Binder design against a DUF2267 domain-containing protein from Pseudonocardiaceae

Target sequence: MDYHQFVDEVAERADVSREQAEALTRATLWTLGERITGGEARHIAGQLPVELQTRLIAAEEEAEGFSLDEFIRRTAERAGVDRGTADIGTAAVFATLRDTISGDDVRHMMSQLPLEFREVAPGPRLSDVRVTGGDLP

Starting minibinder sequence: MEEAEELRELLKEIKEEYRENVLGNVKDPDLRRRIRSYYFMISELYWRYRKVLKKRKENDEDYEESQRKLDEIREKFREFAKKFKEAIREVKEQ

Nothing here was tested in the laboratory, and every structure and effect on binding is a model's prediction.

Is the candidate with binder replacements K15R+I35L+F40S+V52A predicted to improve on the starting design? No, it is roughly equal. On helix 2, S40 gives up the ring's packing against the target's D87, I88, A91, E119 and V120. In a shifted pose, it hydrogen-bonds to the target's E119 backbone and meets P122, which may compensate. R15 keeps the salt bridge to the target's D15. The start remains the working design.

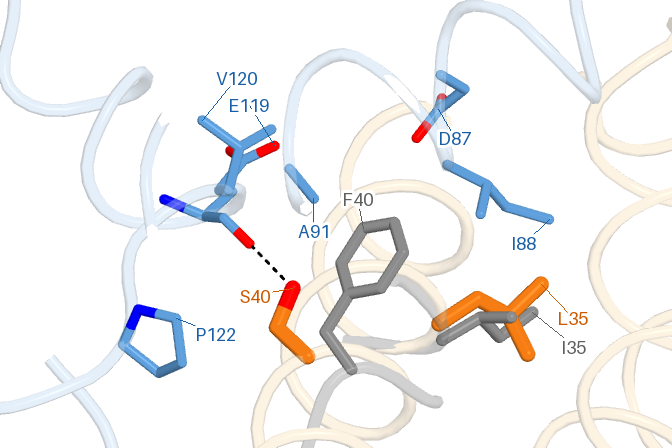
F40S and I35L with target D87, I88, A91, E119, V120 and P122 (old side chains gray, new ones orange, target residues blue). In every panel, a dashed line is a polar contact in that particular model; the text goes by what most predictions agree on, which may be fewer bonds.

Does E44M+R48N+E72T+K76L give better predicted affinity than the working design has? No, far poorer, and no reliable pose emerges. The binder's E44 had formed salt bridges with the target's R13 and R98, which uncharged methionine cannot do. That is a plausible cause, though the other replacements may contribute.

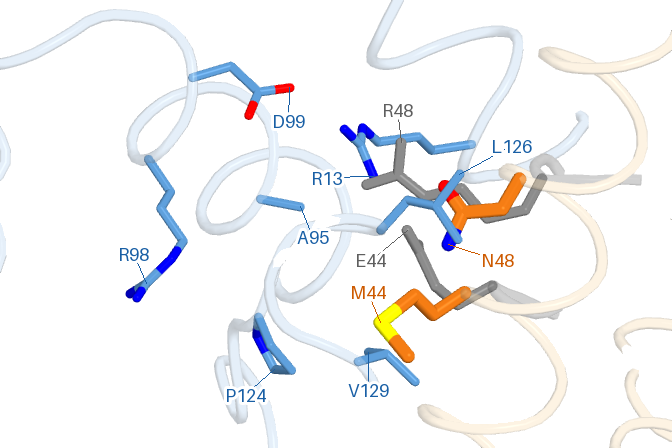
R48N and E44M with target R13, R98, P124 and L126.

Suppose L45Y+K54R+I73F were present. Would predicted binding become poorer? No, better. R54 on helix 2 forms a salt bridge with the target's E12 that lysine did not, perhaps helped by arginine's broader charged tip. F73 on helix 3 grazes the target's L126, while Y45 makes no lasting contact. No single replacement can be credited, and all three enter the working design.

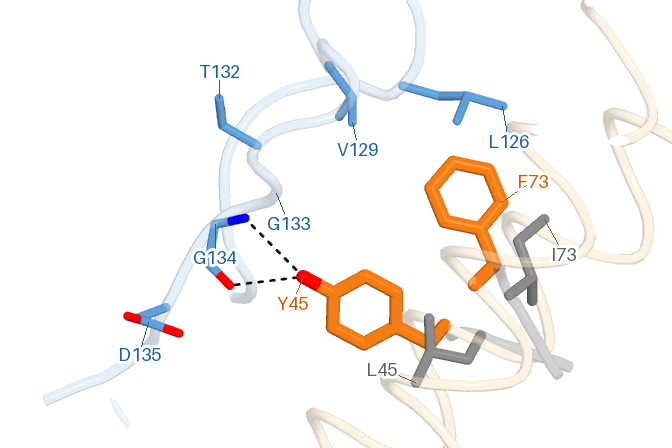
I73F and L45Y with target L126, V129 and T132.

Relative to the working design, is Y18A+R19N+F40Y predicted to bind more tightly or more loosely? More loosely. On helix 1, A18 loses tyrosine's hydrogen bond to the target's D87 and its packing on D87 and I88. N19 loses arginine's salt bridge to the target's D82. Y40 adds its own hydrogen bond to D87 as the pose moves, apparently too little to compensate.

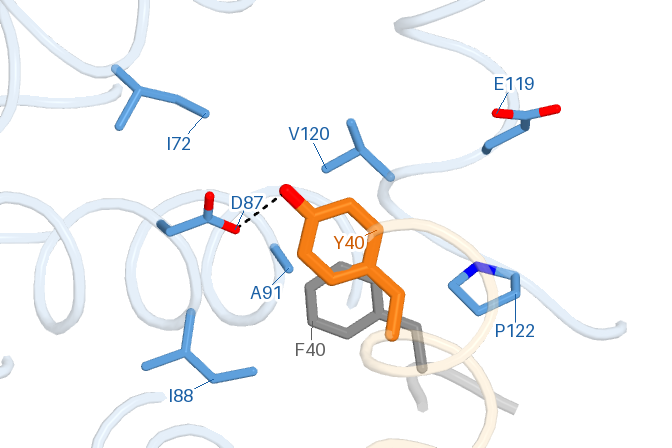
F40Y with target D87, A91, E119, V120 and P122.

How does S43P+E72L+F73L affect the computed thermodynamic favourability of binding? It goes down. L72 gains packing on the target's L136, but L73 loses the light touch on L126. The pose shifts, and the binder's K15 and Y18 stop packing on the target's I88. Proline inside helix 2 may be responsible, since it interrupts backbone hydrogen bonding.

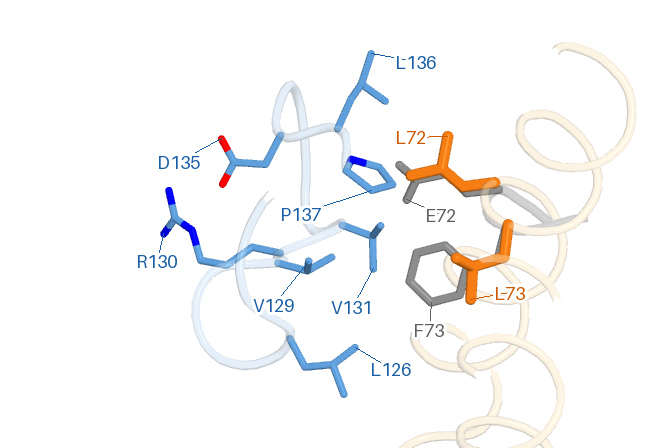
E72L and F73L with target L126, V131 and L136.

Is K15W+R36H+W47R+R50N predicted to improve on the working design? No, it is a large step backward, with no trustworthy pose. The binder's K15, R36 and R50 had paired with the target's D15, D87 and E119, and E12, respectively, and none of their successors is reliably positive. R47 also puts a positive charge where a ring lay against the target's R13. Any of these could matter.

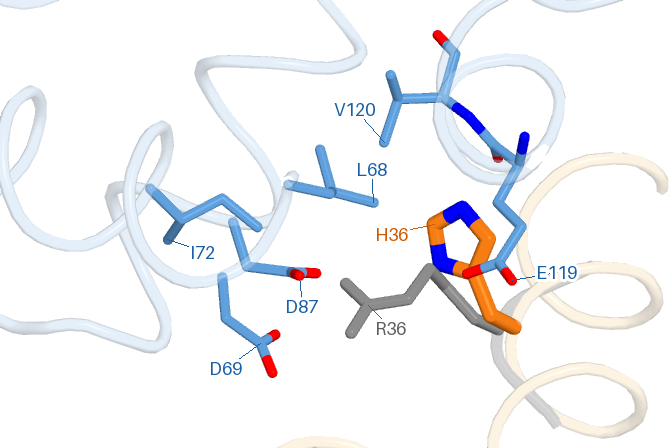
R36H, laid onto the earlier design's pose, with target D87 and E119.

Does R33E+R36Y+Y45R raise the predicted affinity? No, it is far poorer, and the model cannot place the binder with confidence. Both R33 and R36 on helix 2 had formed salt bridges with the target's E119, and R36 also reached D87. A neutral ring and a negative charge probably suit this acidic patch badly.

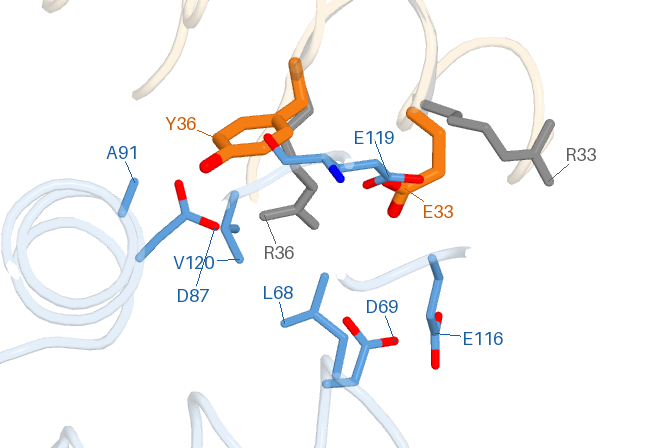
R36Y and R33E, laid onto the earlier design's pose, with target D87 and E119.

Suppose Y39F+R48V+R50W+E72A were present. Would the binder be expected to bind less well? No, about as well as before. F39 still packs on the target's I88, so the hydroxyl seems dispensable. V48 loses a hydrogen bond to the target's P124 backbone but removes a positive charge near R98. W50 forfeits the salt bridge to the target's E12, while A72 packs on V131. Gains and losses may cancel in the shifted pose, and the working design is unchanged.

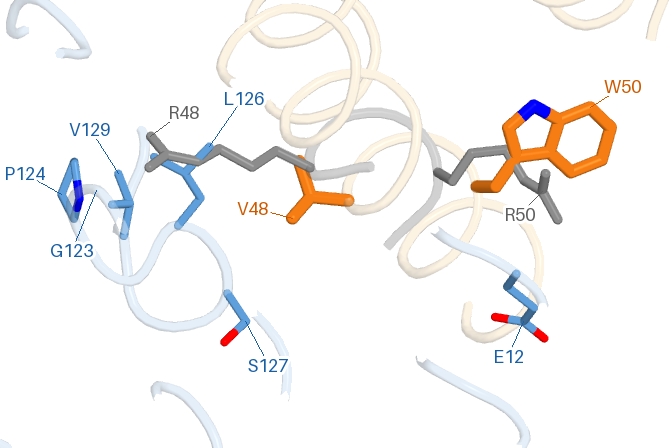
R48V and R50W with target E12, P124, L126 and V129.

Is R19Y+F40R+R48V a tighter or a looser binder in the model? Looser. Y19 still packs on the target's G84 but loses the links to D82, T85 and I88. R40 gains a salt bridge with the target's D87, yet sets a charge against nonpolar A91, V120 and P122, and the pose moves. Since R48V was tolerated in the previous candidate, the other two are likelier causes.

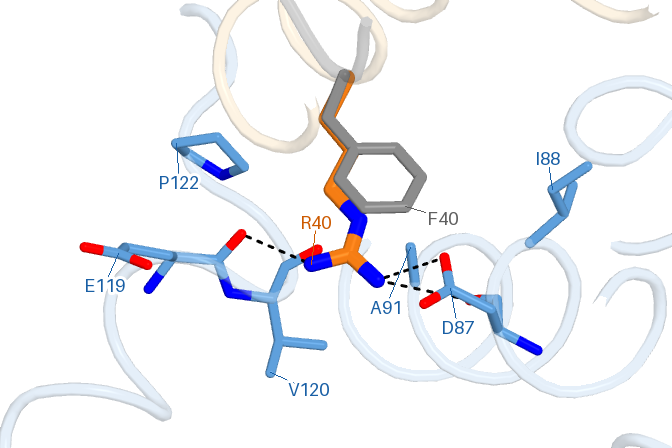
F40R with target D87, A91, V120 and P122.

What does S37T+Y39I+Y45F+F73M do to the predicted favourability of binding? It goes down sharply. I39 still meets the target's I88, but the pose shifts and the binder's Y18 and R19 lose their packing there. T37, F45 and M73 make no stable contact. The replaced side chains lose little directly, so their contacts do not explain the size of the drop.

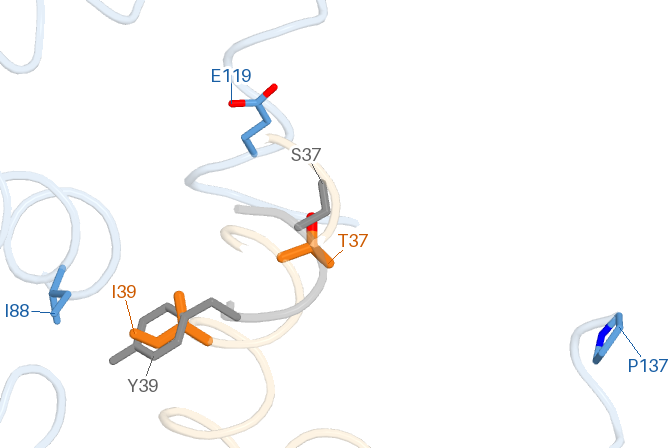
Y39I and S37T with target I88, E119 and P137.

Would G24E+S37V+E72T+F80Y be an improvement, as modelled? Yes, an improvement. Where serine only brushed the target's tail, V37 packs on its E119 and P122, and the binder's F40 and M41 now also meet P122. A nonpolar side chain plausibly suits that proline ring. T72 hydrogen-bonds to the target's T132, where glutamate only grazed the loop. E24 and Y80 form no persistent contacts. The gain belongs to the set, and all four join the working design.

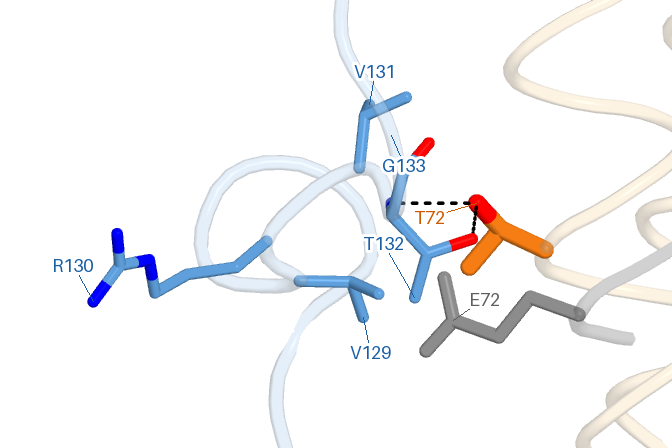
E72T with target R130, V131 and T132.

Does Y18F+R33L+F73I+R89E give better computed affinity than the working design? No, far poorer. F18 keeps its packing but lacks the hydroxyl that bonded to the target's D87. L33 still touches the target's E119, but without a complementary charge, and in the shifted pose the binder's R36 loses its salt bridge to E119. These polar losses may outweigh I73's new packing on the target's L136.

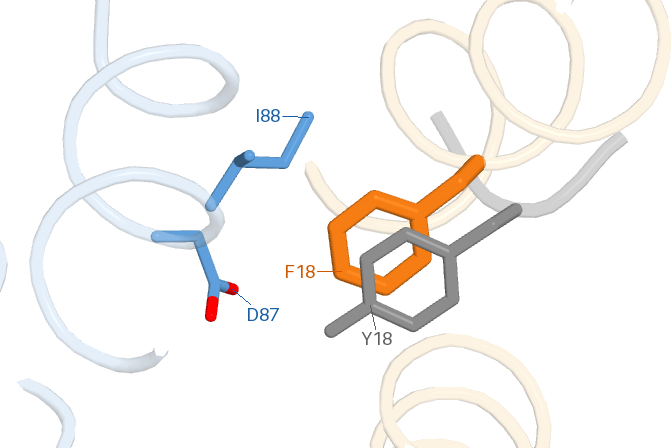
Y18F with target D87 and I88.

Suppose R19K+W47F+R50K were present. Would predicted binding suffer? No, it stays about the same. K19 retains packing on the target's G84 and I88, though the D82 salt bridge goes. F47 covers the target's E9, E12 and R13 as tryptophan did, minus a hydrogen bond to E12. K50 pairs with E12, which R50 was no longer doing, and may offset those losses. The working design stays as it is.

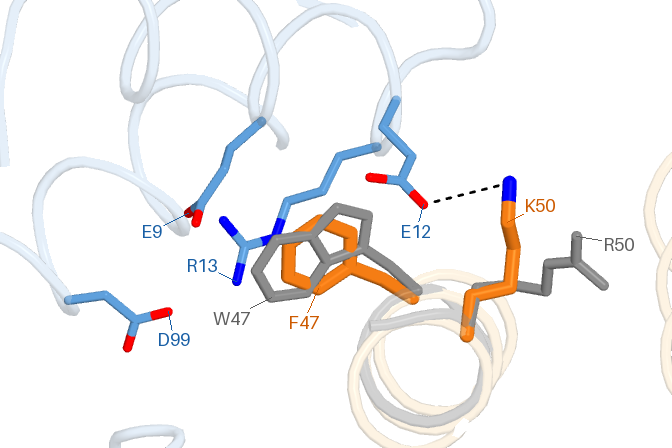
W47F and R50K with target E9, E12 and R13.

Is Y18D+R19N+L23E+F73P expected to bind more tightly or more loosely than the working design? Far more loosely. D18 and N19 lose their hold on the target's D82, G84, D87 and I88, and the loop residue E23 only skims R83, where leucine packed. The pose shifts. Aspartate may be repelled by the target's D87, and proline may distort helix 3.

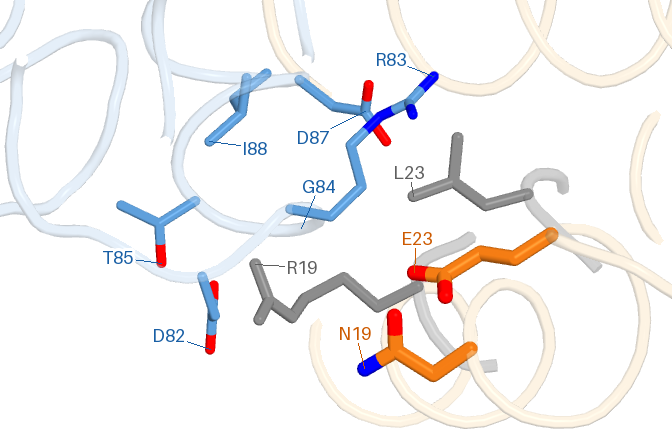
R19N and L23E with target D82, R83, G84 and I88.

How is the modelled favourability of binding affected by Y39F+F40N+M41Q+W47E? It falls steeply. N40 and Q41 give up the packing around the target's A91, V120 and P122, and the binder shifts. E47 gains salt bridges to the target's R13 and R98 but sits near the like-charged E9. F39 still meets the target's I88. Losing three large nonpolar side chains together probably costs more than the new charge pairs return.

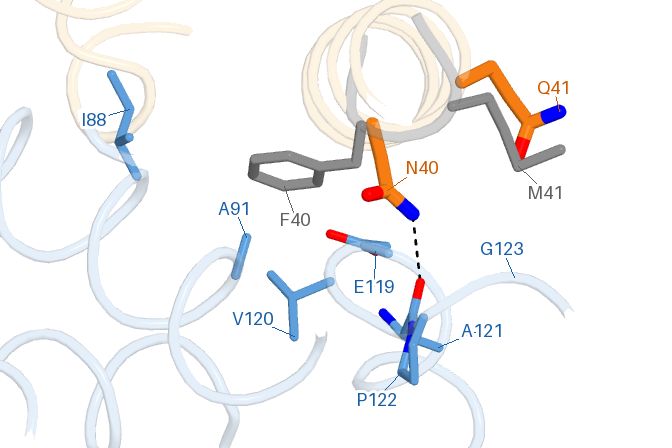
F40N and M41Q with target A91, V120, P122 and G123.

Is E44K+W47Y+T72S a predicted improvement on the working design? No, it is a long step backward, and its pose is uncertain. K44 reverses the charge that paired with the target's R13 and R98, making repulsion the likeliest explanation. Y47 remains aromatic and S72 keeps a hydroxyl, so these look milder, though neither is tested alone.

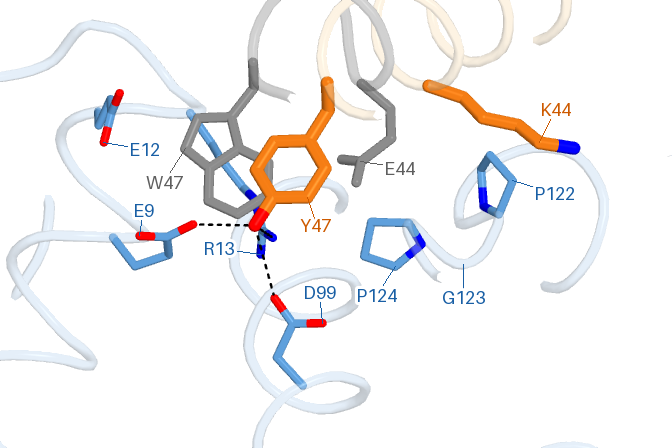
W47Y and E44K with target E9, E12, R13 and D99.

Does E44N+R48K+F73M bring better predicted affinity? No, far poorer. N44 hydrogen-bonds to the target's R13 and the backbone of P122 and P124, but both salt bridges are gone. K48 lies near the target's positive R13 and R98, now with no E44 to balance them. M73's packing on the target's V129 does not rescue the candidate. Neutral hydrogen bonds seem a poor substitute for this charge.

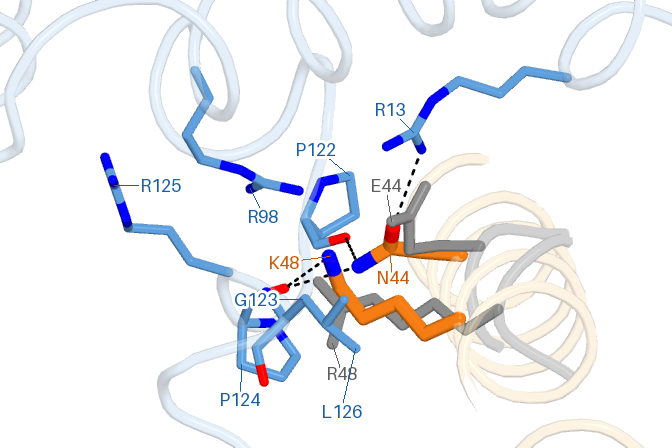
R48K and E44N with target R13, R98, P122 and P124.

Suppose R19Q+Y39V+R54G were present. Would the binder be predicted to bind more poorly? Yes, more poorly. Q19 loses the salt bridge to the target's D82, the smaller V39 no longer reaches I88, and G54 loses the salt bridge to E12. The pose shifts, and the binder's K15 parts from the target's D15. Shorter side chains apparently loosen several contacts at once.

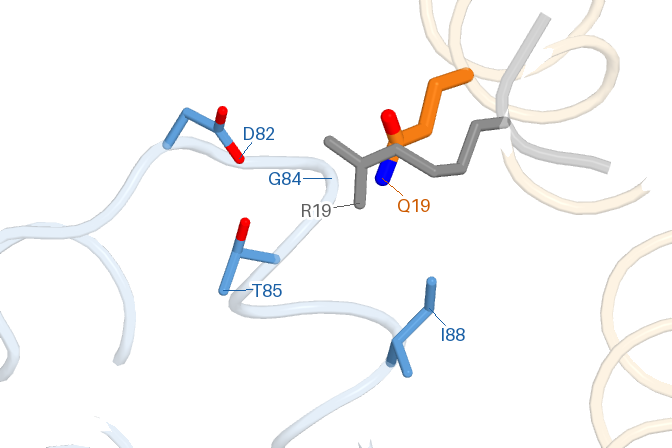
R19Q with target D82, G84, T85 and I88.

The best design overall carries G24E+S37V+L45Y+K54R+E72T+I73F+F80Y. It is predicted to bind far better than the start, with a confidently modelled interface.

Final sequence: MEEAEELRELLKEIKEEYRENVLENVKDPDLRRRIRVYYFMISEYYWRYRKVLRKRKENDEDYEESQRKLDTFREKFREYAKKFKEAIREVKEQ

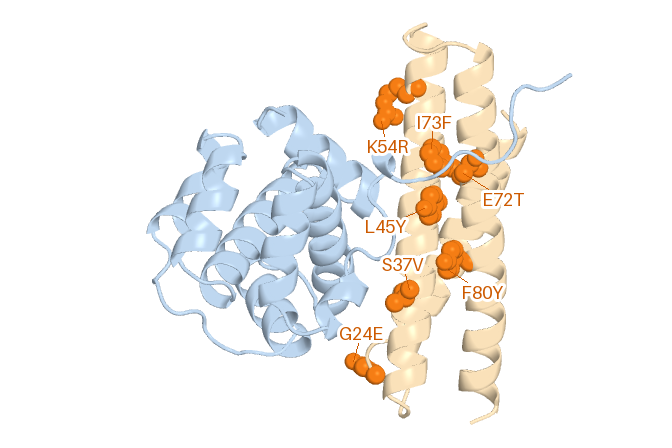
The final complex, with the target pale blue, the binder pale orange and side chains that differ from the start as orange spheres.

The predictions favor a binder that matches this target's charged patches, although every candidate combines replacements and each position's role is inferred. On helix 2, they favor glutamate at 44 facing the target's R13 and R98, arginine at 36 facing D87 and E119, and arginine at 54 facing E12. On helix 1, they favor a positive side chain at 15 for the target's D15, tyrosine at 18 for D87, and arginine or lysine at 19 beside G84 and I88.

For packing, they favor rings at binder position 39 against the target's I88 and at 47 against E9, E12 and R13. Nonpolar V37, F40 and M41 suit the region around the target's P122, though serine at 40 is tolerated in one candidate. On helix 3, T72 and F73 accompany the predicted gains, while binder positions 48 and 50 appear more forgiving.

The changes to avoid, by these predictions, are removing or reversing the charge at binder positions 33, 36 or 44, losing the tyrosine at 18, stripping several packing side chains together, and placing proline within a helix.